Designing a minibinder against a PIN domain nuclease

The target is the PIN domain nuclease of a toxin-antitoxin system from Ancylobacter.

Target sequence: MGMPLLLDTCAALWVAQGAPISDEARGTLIEARLRGAPISISPMSAWEIGKLVEQGRVRLAMEPAKWFSALAGLPGMSIAMMTPETLIASSFLPGVPPLDPVDRVLIATARDQGYRLMTRDRIMLDYAETGYLQAVGC

Starting binder sequence: MKEMFLFFLEIFGKDEDALLKFVKARLSQIGRLTEEEREEVRRDAREVAKEYGLSEEFLRKLDEVLEEFR

A model of the two together, with the target as the first chain:
């Protein structure tokens, strides 16, 4: 199996809505499907999407819980585990990690469970360049 | 809009009900569509349906979805 993917919150939104993403990200998603590698989304992204909708910063075609369930139920998608160990690890990331708590939890999840993190966030991609995270730009 | 259909089919496969939901989610981001824009989506869908073997029922249901965004 190829290495599994973890989508950050924005990547999850773009994938769910078919928004334009880089050729590299598209190819990575297709390869994951062909190889049977999971494409995962985090419970932290569900929380973040709920906040974005509540703040009026994101509009969804359906109730956020239904939206998340529909995405997670697509072929090849899964929900990443959130464990106490991973949550604690998010506070002790090496190097100069992002300050945002959701970003830190996503990074810790990817590190602990062997995901490549798919993201467009420059801060996350910069952190990956230091060798502490595997990432794919989208 | 052809990219939207191809994206779904390449990544998630040929599940017509899921594809319709995917299309509706995308159109809801856009909001209203002009008649020209709706016709472009119909044209793109017919091309993709020939290539991937999507049913006539899918095309009829897509028409119904597009009318929601007039």
């Amino acid at each position: 199996m190829g290495m599994p993917l973890l989508l950050d919150t924005c990547a999850a939104l773009w994938v769910a809505q078919g928004a334009p993403i880089s050729d590299e990200a598209r190819g990575t998603l297709i390869e994951a499907r062909l190889r049977g590698a999971p494409i995962s989304i985090s419970p932290m992204s569900a929380w973040e999407i709920g906040k974005l909708v509540e703040q009026g910063r994101v509009r969804l075609a359906m109730e956020p819980a239904k939206w998340f369930s529909a995405l997670a139920g697509l072929p090849g998608m899964s929900i990443a585990m959130m464990t106490p160990e991973t949550l604690i690890a998010s506070s002790f990331l090496p190097g100069v990690p992002p300050l945002d708590p959701v970003d830190r939890v996503l990074i810790a999840t990817a590190r602990d469970q062997g995901y490549r993190l798919m993201t467009r966030d420059r801060i996350m991609l910069d952190y990956a360049e230091t060798g502490y995270l595997q990432a794919v730009g989208c | 809009m052809k990219e939207m259909f191809l994206f779904f089919l390449e990544i998630f496969g040929k599940d017509e009900d899921a594809l319709l939901k995917f299309v509706k989610a995308r159109l809801s981001q856009i909001g209203r569509l002009t008649e020209e824009e709706r016709e472009e989506v119909r044209r793109d869908a017919r091309e993709v349906a020939k290539e991937y073997g999507l049913s006539e029922e899918f095309l009829r249901k897509l028409d119904e979805v597009l009318e929601e965004f007039r």

All structures and binding effects described here are computed predictions, not measurements.

1. Would the E10N variant lose grip on the target? No, its predicted grip stays about the same. The change removes a negative charge from binder helix 1, but neither version has a reliable placement on the target, so there are no contacts to compare. The starting design remains the parent, the best design so far, from which the next variant is made.

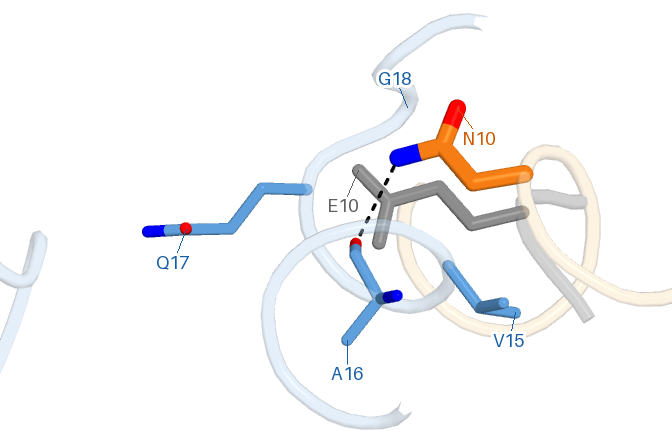
E10N near target V15, A16, Q17 and G18, with the old binder laid onto the new pose, the old side chain gray, the new one orange and target residues blue. In every panel, a dashed line is a polar contact in that particular model; a bond that most other predictions lack is treated as absent in the text.

2. Is the effect of F22Y on affinity positive, negative or null? About null, as modelled. The ring on helix 2 gains a hydroxyl, but where the binder sits remains uncertain. The parent keeps F22.

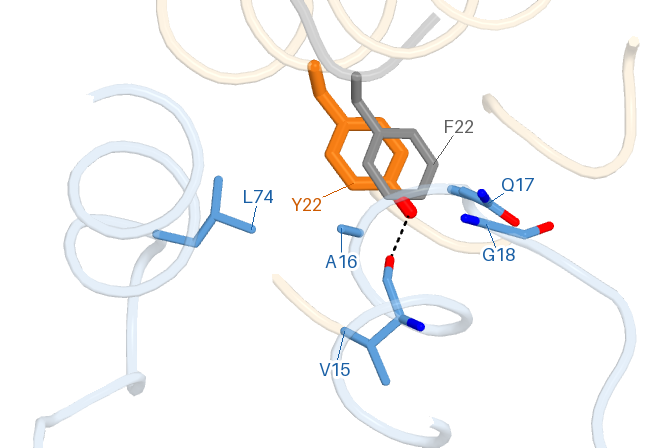
F22Y beside target V15, A16, Q17, G18 and L74.

3. Does A25F make the binder bind better? No, predicted binding is much the same. A large aromatic side chain on helix 2 does not settle the binder into a clear position, and the change is dropped.

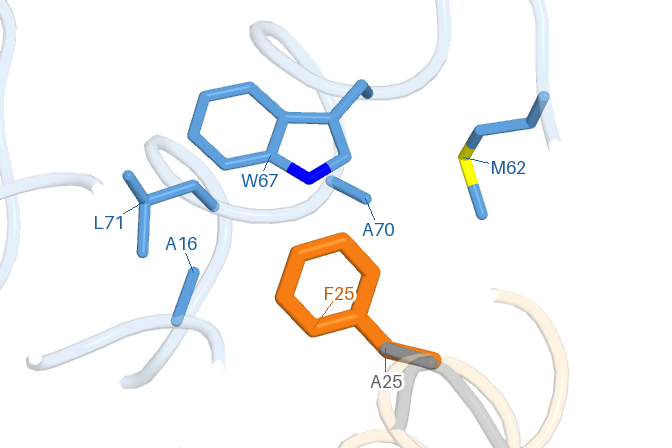
A25F near target A16, M62, W67, A70 and L71, with the old binder overlaid on the new pose.

4. Would A18L loosen the binder's hold? Yes, the computed hold is weaker. Leucine adds hydrophobic bulk to helix 2, but neither complex is defined well enough to show why that hurts. Binder A18 stays.

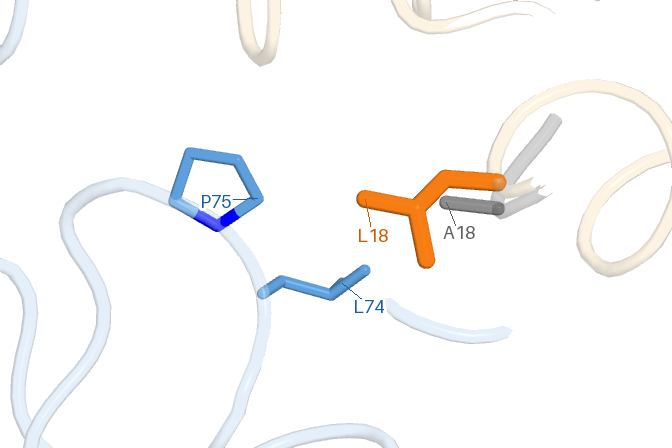
A18L beside target L74 and P75.

5. Does I11A raise affinity, lower it or leave it alone? It lowers predicted affinity. Helix 1 gives up a branched hydrophobic side chain, though with both placements uncertain, no particular contact can be blamed. The parent keeps I11.

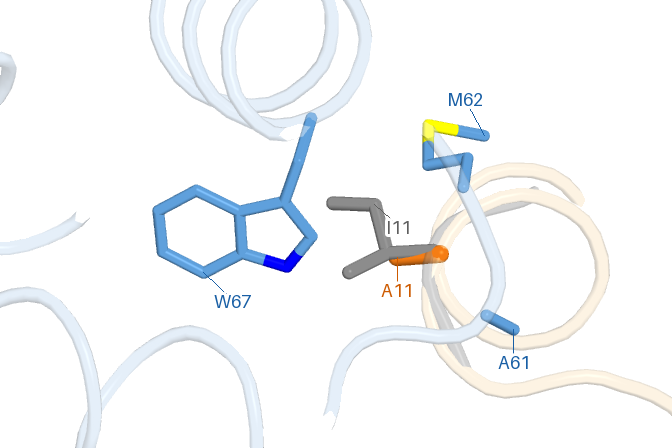
I11A near target A61, M62 and W67, with the old binder overlaid on the new pose.

6. Does R26S improve binding? Yes, predicted binding rises sharply. The binder now takes a well-defined position, with S26 on helix 2 resting against target Q17 and hydrogen-bonding to its backbone. Serine probably allows a close approach that the long, charged arginine hindered. This variant becomes the parent.

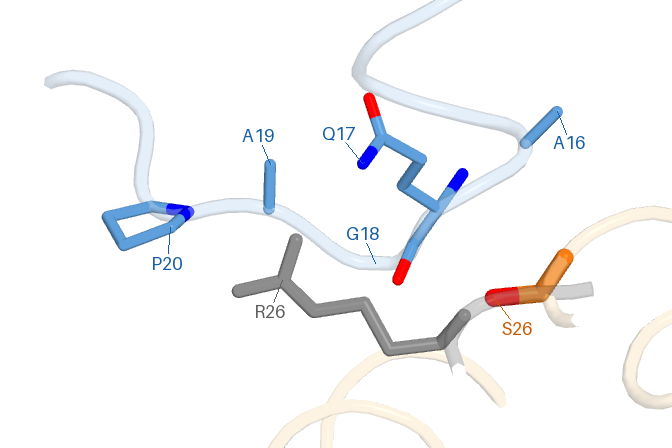
R26S beside target A16, Q17, G18, A19 and P20.

7. Would the F8T variant lose grip? Yes, its modelled grip is far looser. F8 on helix 1 only grazes target L74, yet with threonine the binder has no dependable placement. So slight a contact hardly explains the loss; the ring may instead support the binder's own fold. F8 is retained.

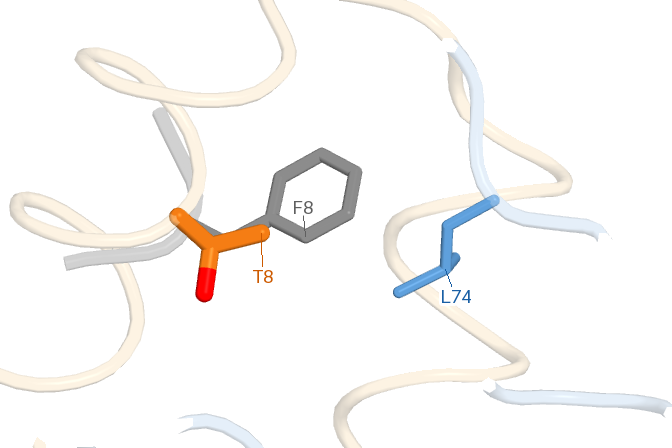
F8T beside target L74.

8. Is the effect of F7L positive, negative or null? Strongly negative, by prediction. F7 on helix 1 lies against target V15, G18 and I21, whereas the leucine variant has no clear binding position. Leucine is also hydrophobic, so this patch seems to need the size or flat face of the ring. The parent keeps F7.

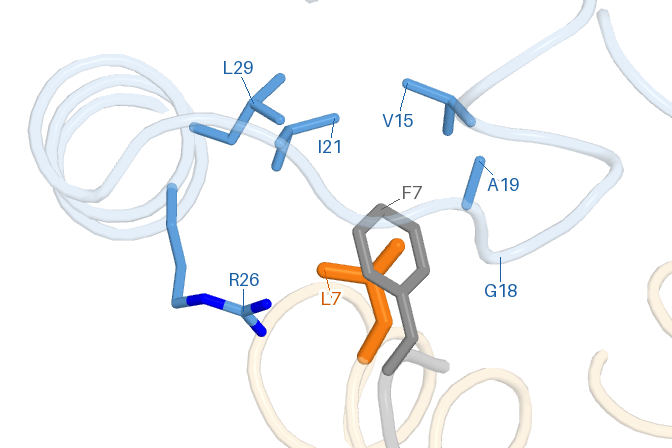
F7L among target V15, G18, A19, I21, R26 and L29.

9. Does M4H make the binder bind better? No, it is expected to bind far worse. M4 on helix 1 brushes target Q17. Histidine hydrogen-bonds to that residue's backbone and meets target G18, but binder E10 stops packing against target R26. The new bond may come at the price of shifting helix 1, and the change is discarded.

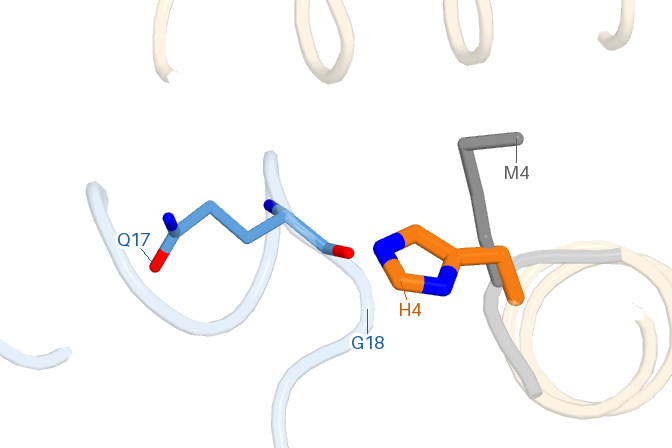
M4H beside target Q17 and G18.

10. Would S28L loosen the binder's hold? Yes, the predicted hold weakens greatly. S28 on helix 2 nestles against target A61 and M62, forming a backbone-to-backbone hydrogen bond with A61. With leucine, the placement becomes uncertain, plausibly because the larger side chain keeps the backbones apart. S28 stays.

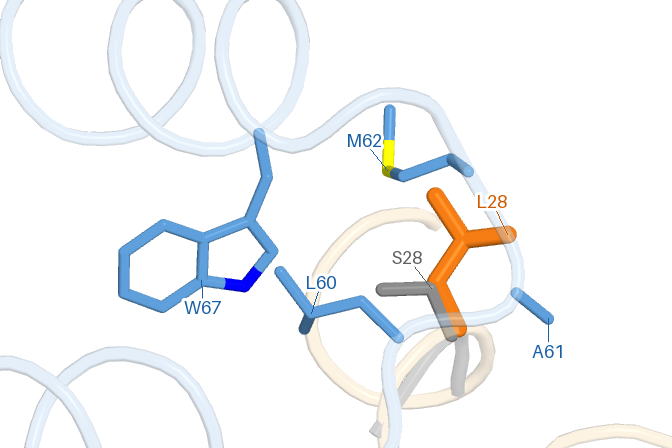
S28L near target L60, A61, M62 and W67, with the variant laid onto the earlier design's pose.

11. With S26 in the parent, is the effect of F22Y positive, negative or null? Positive, as computed. Binder F22 contacts target A16 and L74. Tyrosine keeps those contacts, adds packing against target V15 and hydrogen-bonds to the backbone of target V15 and G18. The same change made little difference in variant 2, which suggests that the hydroxyl helps only once the binder is seated. The new parent carries R26S and F22Y.

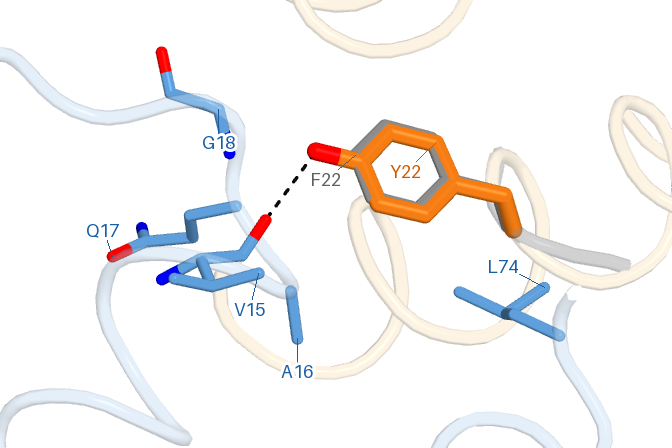
F22Y beside target V15, A16, Q17, G18 and L74.

12. Does K24V improve binding? No, predicted binding stays about level. K24 on helix 2 skims target M62, and valine sits more fully against it. The added hydrophobic contact brings no clear benefit, so the parent keeps K24.

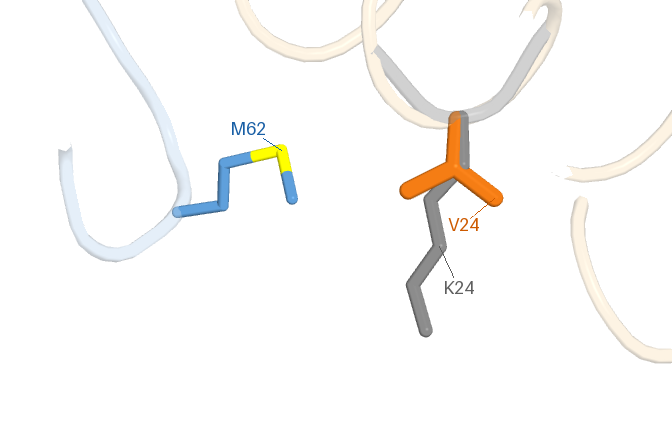
K24V beside target M62.

13. Would the F69I variant lose grip? No, its expected grip is about the same. F69 on helix 4 has only a glancing contact with target A61, and isoleucine makes no lasting one. Binder S26 gains a hydrogen bond to the backbone of target A16, while bonds from the binder's A25 backbone to target W67 and from binder Q29 to target Q17 disappear. These shifts may roughly cancel. The parent is unchanged.

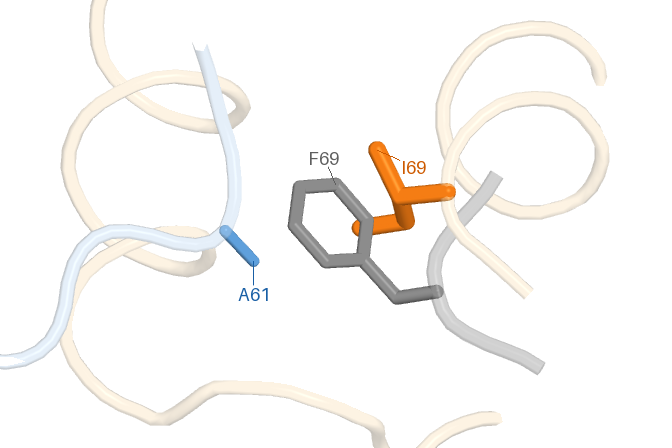
F69I beside target A61.

14. Does E10D raise affinity, lower it or leave it alone? It leaves predicted affinity roughly where it was. Binder E10 lies against target R26 and I30 and forms a salt bridge with that arginine. The shorter aspartate loses the packing but keeps the bridge, suggesting that the packing is dispensable while the charges still pair. E10 stays.

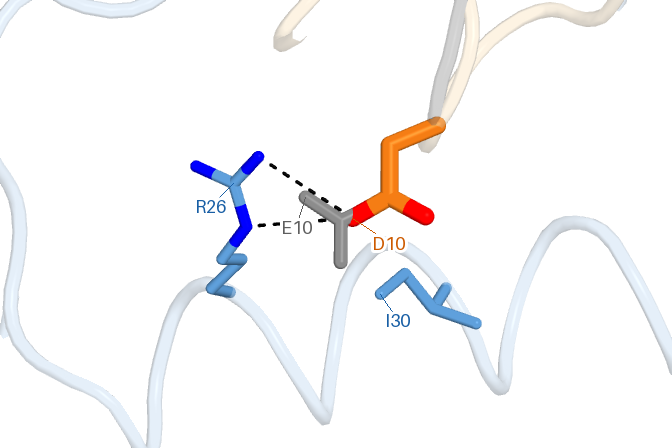
E10D beside target R26 and I30.

15. Does A25I make the binder bind better? Yes, modelled binding goes up. Binder A25 offers only a hydrogen bond from its backbone to target W67. Isoleucine keeps it and reaches target A16, W67, A70, L71 and L74. Filling this hydrophobic pocket apparently outweighs what binder Q29 loses: its bond to the backbone of target L13 and its packing against W67. Phenylalanine did not help in variant 3, but that binder differed at positions 22 and 26 too. A25I joins R26S and F22Y in the parent.

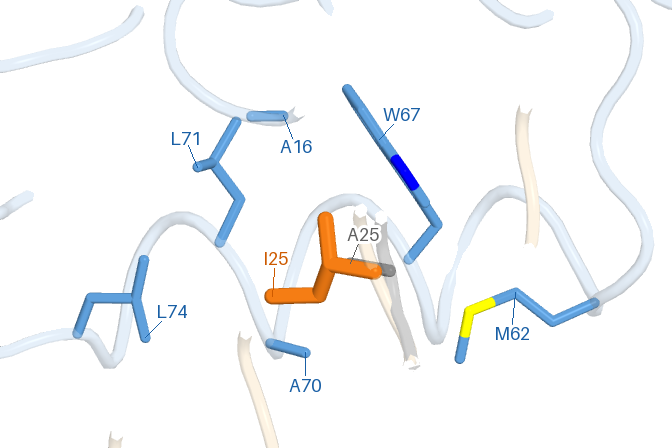
A25I among target A16, M62, W67, A70, L71 and L74.

16. Would I11T loosen the binder's hold? Yes, the predicted hold weakens. Binder I11 presses against target L29 and I30, and its backbone hydrogen-bonds to target R33. Threonine scarcely reaches these residues. Packing is also lost between binder E10 and target R26 and between binder F12 and target P75, although binder S28 gains a hydrogen bond to target W67. Together with I11A, this suggests that the position needs hydrophobic bulk. I11 is retained.

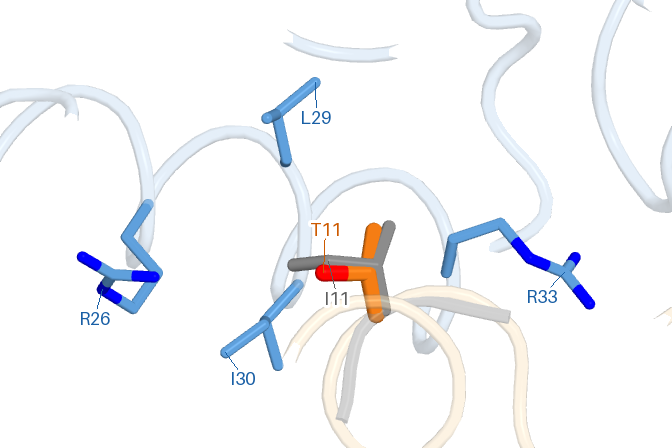
I11T beside target R26, L29, I30 and R33.

17. Is the effect of Y22W positive, negative or null? Strongly negative, as modelled. Tryptophan keeps tyrosine's bond to the backbone of target V15, trades the one at G18 for one at A16, and adds packing against target Q17 and G18. Binder Q29 gains a hydrogen bond and packing with target W67, but binder I25 loses its backbone bond to W67 and its contact with target L74. The larger ring probably disturbs the seating of helix 2. The parent keeps Y22.

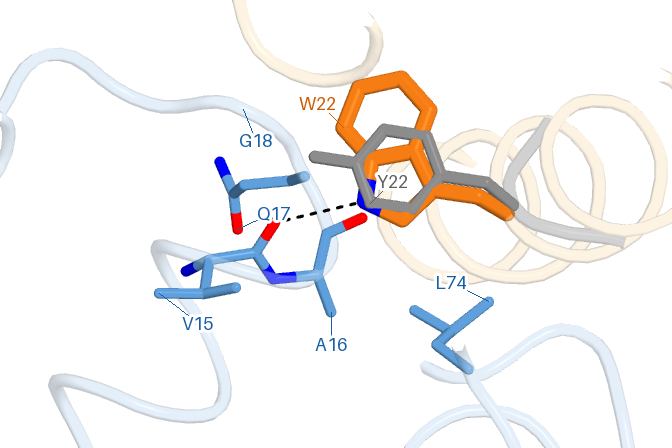
Y22W beside target V15, A16, Q17, G18 and L74.

18. Does V65I improve binding? No, computed binding is about the same. Neither side chain at this helix 4 position makes a persistent contact with the target. Binder Q29 regains its hydrogen bond to the backbone of target L13, without evident benefit, and the change is not kept.

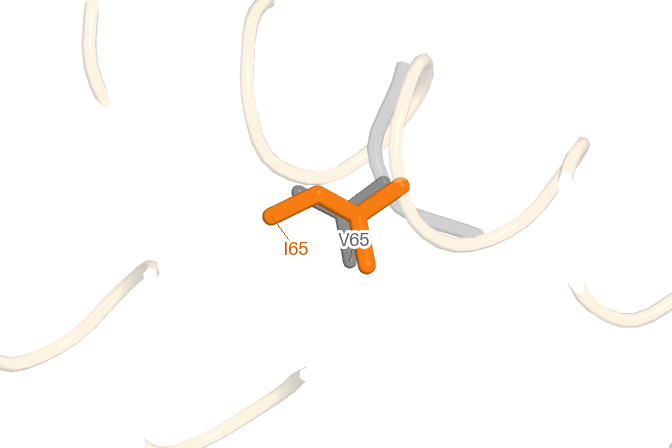
V65I, with no target residue near enough to be drawn.

The best design overall is variant 15, carrying R26S, F22Y and A25I. It is predicted to bind far better than the starting design, with a confidently modelled interface.

Final binder sequence: MKEMFLFFLEIFGKDEDALLKYVKISLSQIGRLTEEEREEVRRDAREVAKEYGLSEEFLRKLDEVLEEFR

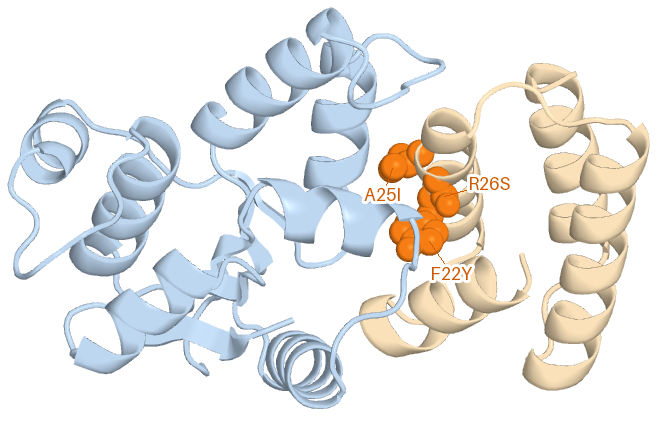
The whole final complex, with the target pale blue, the binder pale orange and the side chains that differ from the start as orange spheres.

The predictions favor an interface carried by binder helices 1 and 2. On helix 2, they favor small serines at 26 and 28, close to the target backbone at Q17 and A61. Tyrosine at 22 combines packing with hydrogen bonds to the backbone of target V15 and G18, and isoleucine at 25 fills the hydrophobic pocket beside target W67. On helix 1, they favor phenylalanine at 7 against target V15 and I21, and isoleucine at 11 against target L29 and I30. Either acidic residue at 10 can pair with target R26. Binder F12 covers target V15, L74, P75 and M77, though no variant tests its importance.

The changes to avoid, by these predictions, are arginine at binder position 26, leucine at 7 or 28, tryptophan at 22, and alanine or threonine at 11. Leucine at 18 is also disfavored, at least in the starting design. Binder M4 and F8 are worth keeping despite their faint contacts, since M4H and F8T each cause a large predicted loss, while the changes tried at 24, 65 and 69 make little difference.